Fitting a nanobody to L-dopachrome isomerase

How do you grip an oily patch ringed with charges? On L-dopachrome isomerase from Desulfatibacillum, two helices present phenylalanine, leucine and alanine among lysines and acidic residues. A nanobody has to cover the former without stranding the latter away from water. All structures and binding effects here come from computation rather than experiment.

Target: MPLIKIETNQAISEPARQGVMEKASAFVANLFGKTEQYVMVTLEPGKDMMFGATTGPTAQVTIKKIGLDAEKCSEYAKAVCDFLQQELDVPPDRVFAAFEDVNPKQLGWNGKTFG

Starting nanobody: DVQLVESGGGLVQAGGSLRVSCAASGRPTSILVSGWFRQAPGKEREFVAAIYGYSGSTYYADSVKGRFTISRDSAKNTVYLQMNSLKPEDTAVYYCAAAFYVRESLIPQPSGYNYWGQGTQVTVSS

This is the structural model for those sequences.
């Protein structure tokens, strides 16, 4: 049940947005070895963003997951950077990736929690 | 680009065991899915097994479930296929495959994978 939110100043044309969301869903599912059934993607292109006092291509990625292994986050961060470089042309040194381990008692779906 | 090199193929008696290995090298990008396919003479390339790179979750073809085990050693960038209880119908060239990421429906399909090894021959005699 991973949630990924991608915020970027990169423009994505309207016809291309669904394709990017589909790729992000598959990417996140693969990253954690899950099916896409409970993957949620939020894509926010064209944002006003600055990083390092400049407005060149940049992105912020937030990933929430039940049972997220902090010891693997550096590997996850590299994979996120590879995805953003490949799909959105954002260089790795202009990416923040934040990872949040979610308590299953505090994540709801379909009127219930996972815990 | 990723370069994949298989090793460990050979001749083995029916009922025996063999382990093949796939080492990744080159200009590595993230690889989130690795897999094994096989091709017998005159047949199409067939899915054997796949493993996700970080979680270690696995998929197996029905024909090999319970007999074959896919595993990964992240320190060595190597994927293994342990093949037990081998049968003559397991005779094939075994190919290592890898992808950055693969849509789930394409995990058993060769078209889901971007990188391929040269193959290693496994021959099971009766």
């Amino acid at each position: 049940m991973p949630l990924i939110k991608i915020e970027t100043n990169q423009a994505i044309s309207e016809p291309a947005r669904q394709g990017v969301m589909e790729k992000a869903s598959a990417f996140v599912a693969n990253l954690f070895g899950k099916t896409e059934q409970y993957v949620m993607v939020t894509l926010e292109p064209g944002k006003d963003m600055m990083f390092g006092a400049t407005t060149g291509p940049t992105a912020q990625v937030t990933i929430k997951k039940i049972g997220l292994d902090a010891e693997k986050c550096s590997e996850y961060a590299k994979a996120v950077c590879d995805f953003l470089q490949q799909e959105l042309d954002v260089p790795p040194d202009r990416v923040f990736a934040a990872f949040e381990d979610v308590n299953p008692k505090q994540l709801g779906w379909n009127g219930k929690t996972f815990g | 680009d990723v370069q994949l090199v298989e090793s460990g193929g050979g001749l083995v008696q029916a009922g025996g065991s063999l382990r093949v290995s796939c080492a990744a090298s080159g200009r590595p990008t993230s690889i989130l899915v690795s897999g094994w396919f096989r091709q017998a003479p005159g047949k199409e390339r067939e899915f054997v097994a796949a493993i996700y790179g970080y979680s270690g979750s696995t998929y197996y073809a029905d024909s090999v479930k319970g007999r074959f085990t896919i595993s990964r050693d992240s320190a060595k960038n190597t994927v293994y296929l342990q093949m037990n209880s081998l049968k003559p119908e397991d005779t094939a060239v075994y190919y290592c495959a890898a992808a950055f990421y693969v849509r789930e429906s394409l995990i058993p399909q060769p078209s889901g994978y971007n990188y391929w090894g040269q193959g290693t021959q496994v021959t099971v005699s009766s």

Numbering is sequential along each chain, not an antibody scheme. Mutated residues are always the binder's, and the partners they touch are the target's.

Problem: The first mutant has phenylalanine in place of both Thr29 (grazing Lys78 and Asp82) and Tyr52 (against Asn30 and Gly33), and leucine in place of Tyr54 (against Leu31, Glu75 and Tyr76). Does this affect binding at all?

Solution: Yes, predicted binding is far weaker. No reliable pose emerges, and no single mutation can be blamed.

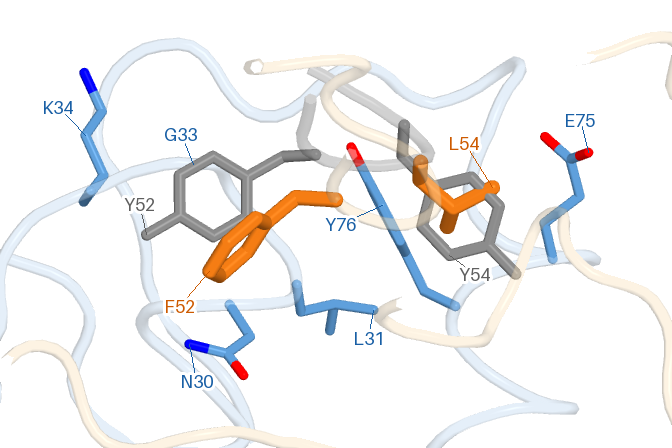
Leu54 and Phe52 near target Asn30 and Tyr76, with old side chains gray, new ones orange and target residues blue. Each close-up shows one of several predicted models, with close polar atoms joined by dashes; only those that persist from model to model count as bonds in the text.

Problem: Tighter or looser with only leucine in place of Tyr54, in the CDR2 loop?

Solution: Tighter, as modelled, making this the best design so far. Leucine keeps Glu75, Tyr76 and a backbone hydrogen bond to Lys72, so the ring seems dispensable. The Leu31 contact goes, as do binder Arg103's links to target Glu22 and Glu36, leaving the gain unexplained.

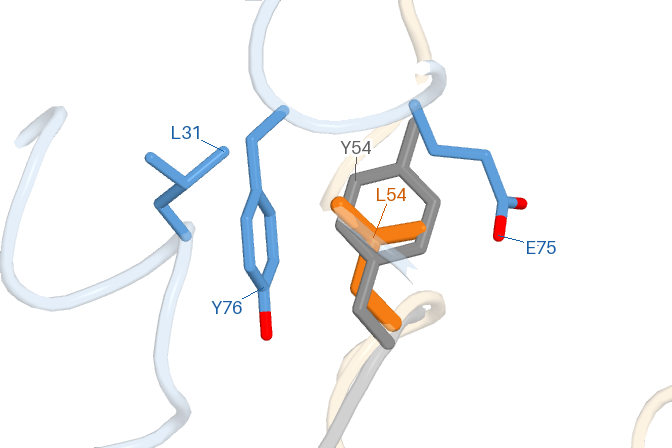
Leucine in place of Tyr54, near target Leu31, Glu75 and Tyr76.

Problem: CDR1's Leu32 nestles against Phe27, Asn30 and Leu31. With methionine in its place, would the complex be more or less stable?

Solution: Less stable, by prediction, although those contacts persist and binder Arg103 regains its links. Flexible methionine may cost more to hold still.

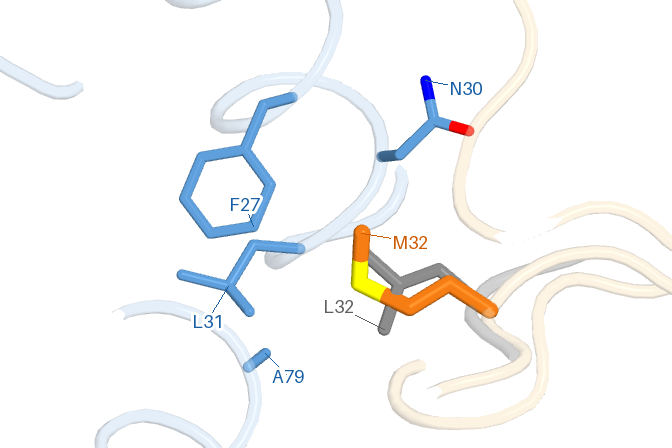
Methionine in place of Leu32, near target Phe27, Asn30 and Leu31.

Problem: Take proline in place of that same Leu32, isoleucine in place of Leu54 (on Glu75 and Tyr76), threonine in place of Ser57 (grazing Gly33) and methionine in place of CDR3's Phe100 (on Phe27, Asp82 and Phe83). Does binding change?

Solution: Yes, computed binding weakens greatly. Proline loses leucine's packing while the other three keep their partners, making it a plausible but unproven culprit.

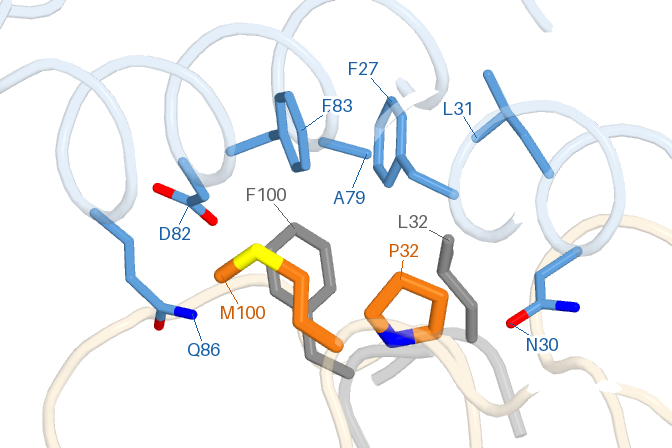
Met100 and Pro32 near target Phe27, Leu31 and Phe83.

Problem: Tighter or looser with threonine in place of Pro28 (grazing Lys78), phenylalanine again in place of Thr29 and Tyr52, and leucine in place of Gly53, which has no steady partner?

Solution: Predicted tighter, and all four carry forward. Phe29 now lies against Asp82 and Gln86, perhaps burying more surface, while the others' contacts are unchanged. This design contains every mutation from the first mutant, so context evidently matters.

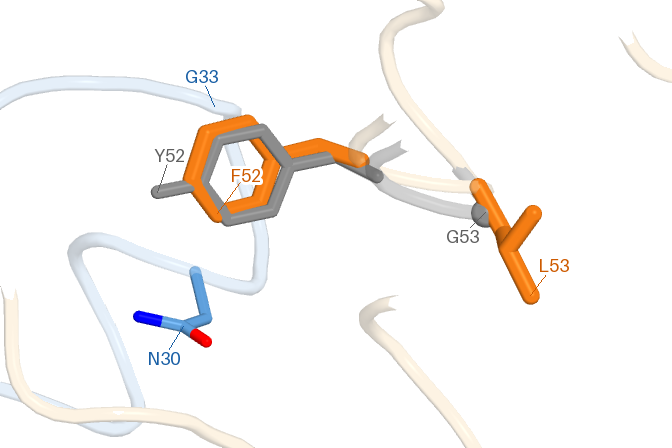
Phe52 and Leu53, shown with target Asn30 and Gly33.

Problem: CDR3's Arg103 now only brushes Ala26 and Glu36. Is the complex more or less stable with phenylalanine there, plus methionine in place of Ser34 and leucine in place of Ile107, both lacking steady contacts?

Solution: More stable in the model, and this becomes the best design so far. Phe103 rests on Glu22, Lys23 and Ala26, whose hydrocarbon portions probably suit a ring. The other two stay off the target but may contribute, and binder framework Lys76 gains a salt bridge to target Glu75.

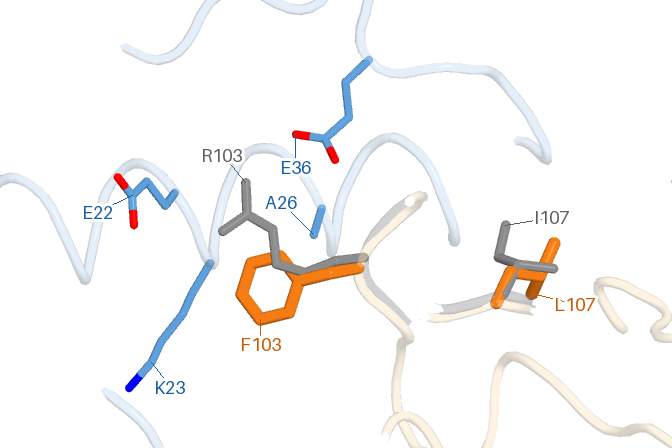
Phe103 and Leu107, shown with target Glu22, Lys23 and Ala26.

Problem: Does binding respond to asparagine in place of Ser30 (hydrogen-bonded to Asp82), with tyrosine in place of both Val102 (backbone bonded to Asn30) and the new Phe103?

Solution: Yes, it is predicted to fall sharply, with no dependable pose. Larger side chains might disrupt those close hydrogen bonds.

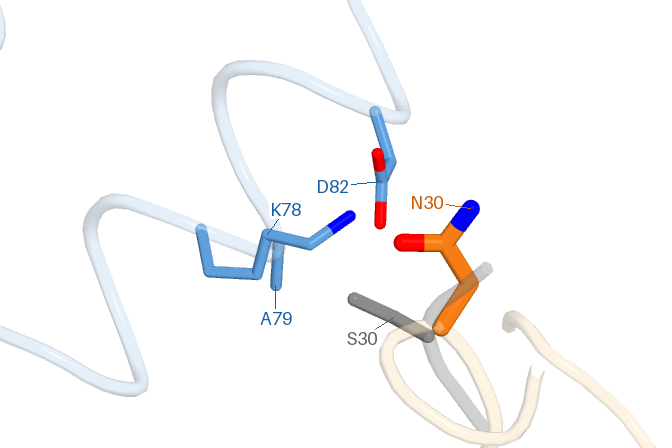
Asn30 of the binder, overlaid on the earlier pose near target Ala79 and Asp82.

Problem: Consider phenylalanine in place of both Thr28 (backbone now bonded to Lys78) and Tyr101 (on Lys23, Ala26, Phe27, Asn30 and Phe83), isoleucine in place of Leu32 (on Phe27) and asparagine in place of Ser55 (grazing Phe32 and Gly33). Tighter or looser?

Solution: Much looser, as computed. Position 28 loses its bond, yet Ile32 and Phe101 keep their partners and Asn55 gains a hydrogen bond to target Phe32's backbone. The contacts hardly explain so large a drop.

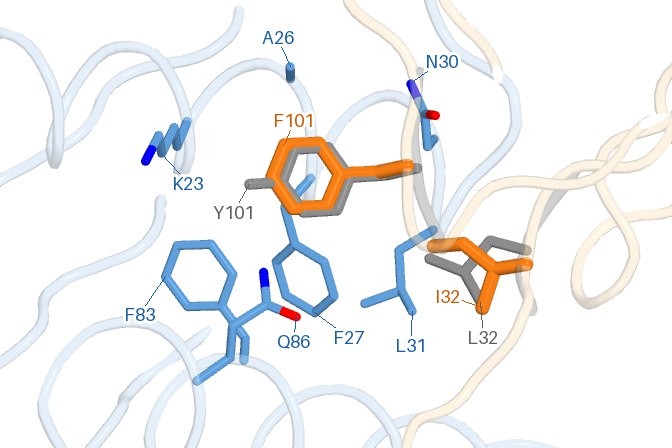
Phe101 and Ile32 near target Phe27, Asn30 and Phe83.

Problem: Would arginine in place of Leu54, against Glu75 and Tyr76, make the complex more or less stable?

Solution: Far less stable by prediction, with no trustworthy pose. Despite the nearby acid, a long cation may fit poorly beside target Lys72.

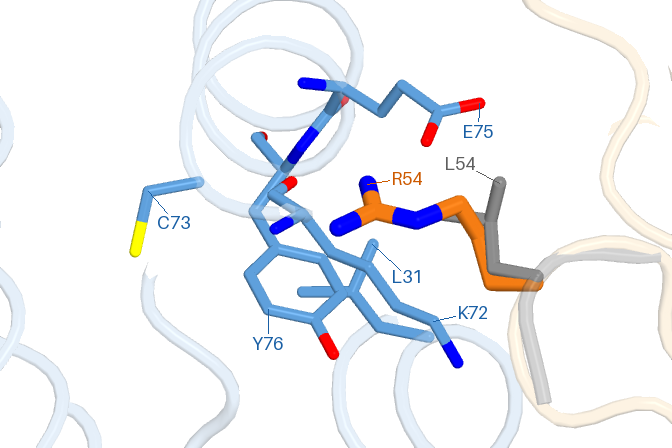
Arg54 overlaid on the earlier pose, near target Lys72, Glu75 and Tyr76.

Problem: Does serine in place of Thr28, bonded to Lys78, do anything?

Solution: Not really, it is predicted to be neutral, and threonine stays. The bond survives, presumably because it uses the binder's backbone.

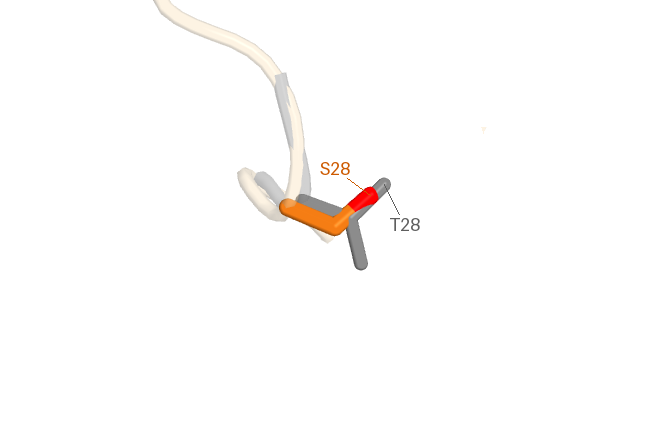
Serine in place of Thr28, with no target residue near enough to draw.

Problem: Tighter or looser with tryptophan in place of both Tyr59 (no steady partner) and Tyr101, and glutamate in place of Phe100, the latter two touching Phe27 and Phe83?

Solution: Far looser in the model, with no settled pose. Burying a charge against those rings is probably costly, though tryptophan's bulk could also hurt.

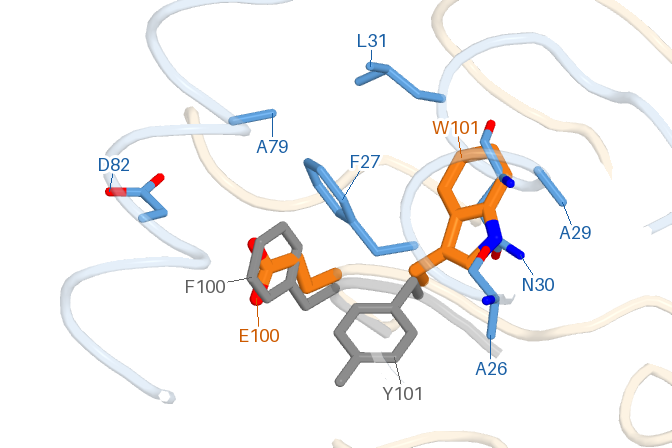
Trp101 and Glu100 overlaid on the earlier pose, near target Phe27 and Asp82.

Problem: Take asparagine in place of Phe29 and glycine in place of Ser30 (both on Asp82), methionine in place of Ser55 (grazing Gly33) and phenylalanine in place of Tyr101 (on Phe27). More or less stable?

Solution: Much less stable, as predicted, and the pose is uncertain. Glycine lacks serine's hydrogen-bonding hydroxyl, one possible cause.

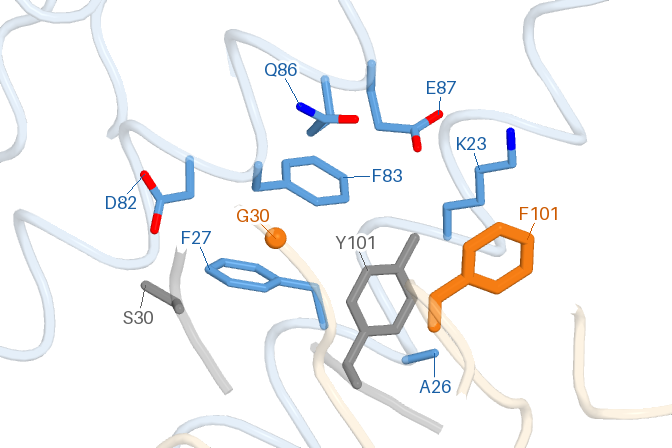
Phe101 and Gly30, shown with target Phe27, Asp82 and Phe83.

Problem: Does serine in place of Phe52, which covers Asn30 and Gly33, alter binding?

Solution: Yes, expected binding drops steeply, leaving no convincing pose. Serine is probably too small for a surface that either tyrosine or phenylalanine can cover.

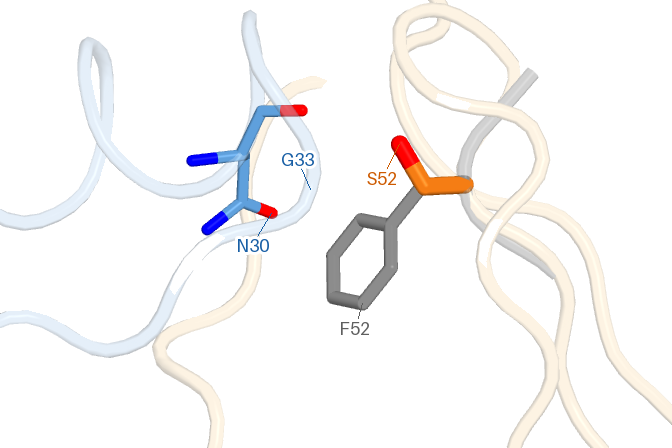
Ser52 overlaid on the earlier pose, near target Asn30 and Gly33.

Problem: Tighter or looser with histidine in place of Phe29 (on Asp82 and Gln86), aspartate in place of Ser55 (grazing Gly33) and methionine in place of Phe100 (on Phe27 and Phe83)?

Solution: Predicted far looser, without a reliable pose. Losing two hydrophobic rings may be responsible.

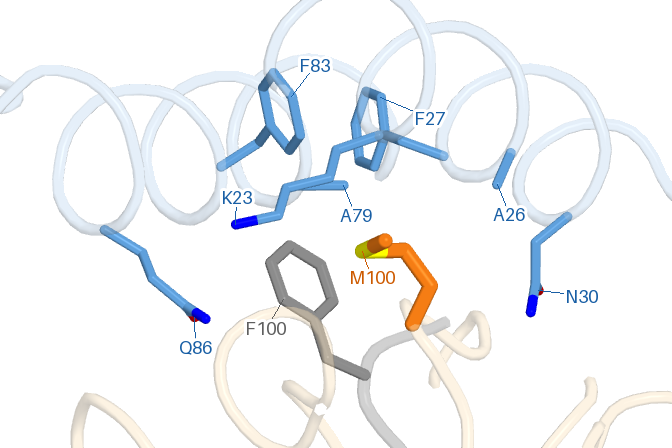
Methionine in place of Phe100, shown with target Phe27 and Phe83.

Problem: Glu104 touches Thr35 and bonds to Glu36's backbone, near its like charge. Would arginine in its place make the complex more or less stable?

Solution: About equally stable as computed, so glutamate stays. Arginine only skims both partners, so lost contacts may offset the relieved repulsion.

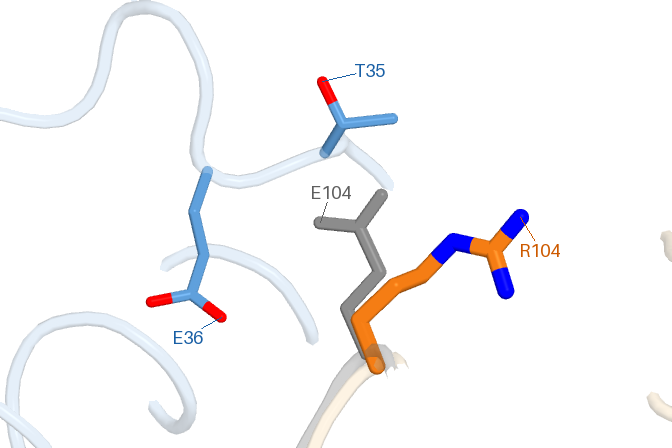
Arginine in place of Glu104, near target Thr35 and Glu36.

Problem: Does binding shift with arginine in place of Phe29 (on Asp82), tyrosine in place of Val33 (on Asn30), glutamine in place of Ser57 (bonded to Gly33's backbone) and leucine in place of Tyr101 (on Phe27)?

Solution: Yes, modelled binding is far weaker, with no clear pose. Lost rings and crowding at binder position 33 are both plausible reasons.

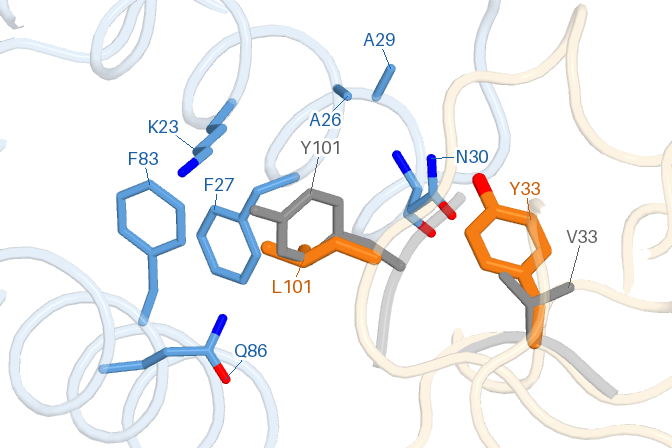
Leu101 and Tyr33 overlaid on the earlier pose, near target Phe27 and Asn30.

Problem: Tighter or looser with leucine in place of Val33 (on Asn30), glutamine in place of Tyr59 (no steady partner) and aspartate in place of Phe103 (on Glu22, Lys23 and Ala26)?

Solution: Much looser by prediction, with the pose unresolved. Aspartate may sacrifice packing while repelling target Glu22.

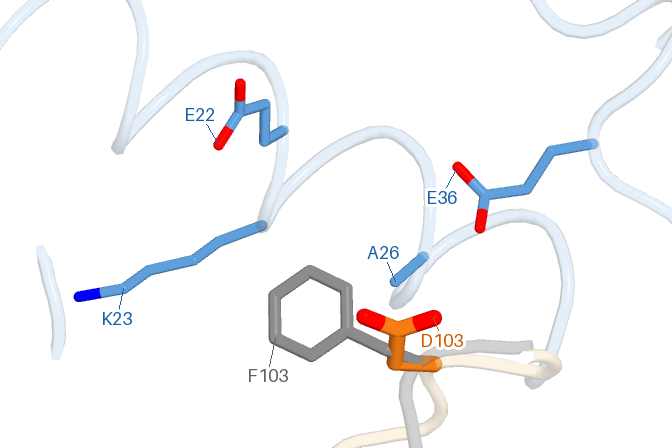
Asp103 overlaid on the earlier pose, near target Glu22, Lys23 and Ala26.

The best design overall carries Thr28, Phe29, Met34, Phe52, Leu53, Leu54, Phe103 and Leu107. It has a confidently modelled interface and is predicted to bind far better than the start.

Final nanobody: DVQLVESGGGLVQAGGSLRVSCAASGRTFSILVMGWFRQAPGKEREFVAAIFLLSGSTYYADSVKGRFTISRDSAKNTVYLQMNSLKPEDTAVYYCAAAFYVFESLLPQPSGYNYWGQGTQVTVSS

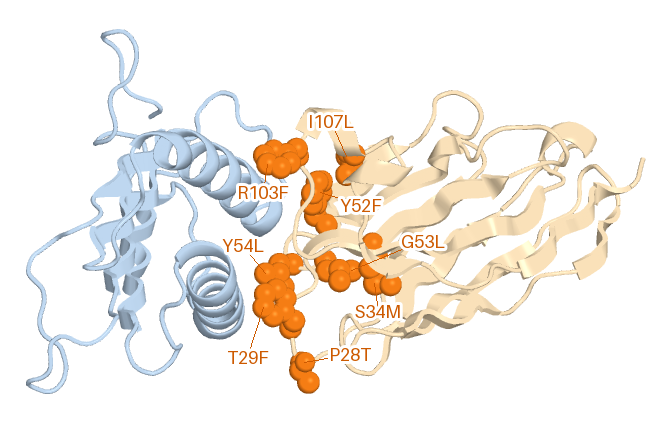
The final complex, with the target pale blue, the binder pale orange and mutated side chains as orange spheres.

What does this target want? The predictions favor a hydrophobic center, with binder Leu32, Phe100 and Tyr101 around target Phe27, flanked by rings at binder positions 29, 52 and 103 and leucine at 54. Single mutations support the choices at 32, 52 and 54, while the others rest on grouped changes. Polar anchors complete the fit: binder Ser30 bonds to target Asp82, binder Ser57 to target Gly33, and the binder's backbone contributes at 28, 54 and 102.

On the binder, the predictions tolerate serine at 28 and arginine at 104. They disfavor methionine at 32, serine at 52 and arginine at 54 and, less certainly, proline at 32, replacing Ser30, or acids at 100 and 103.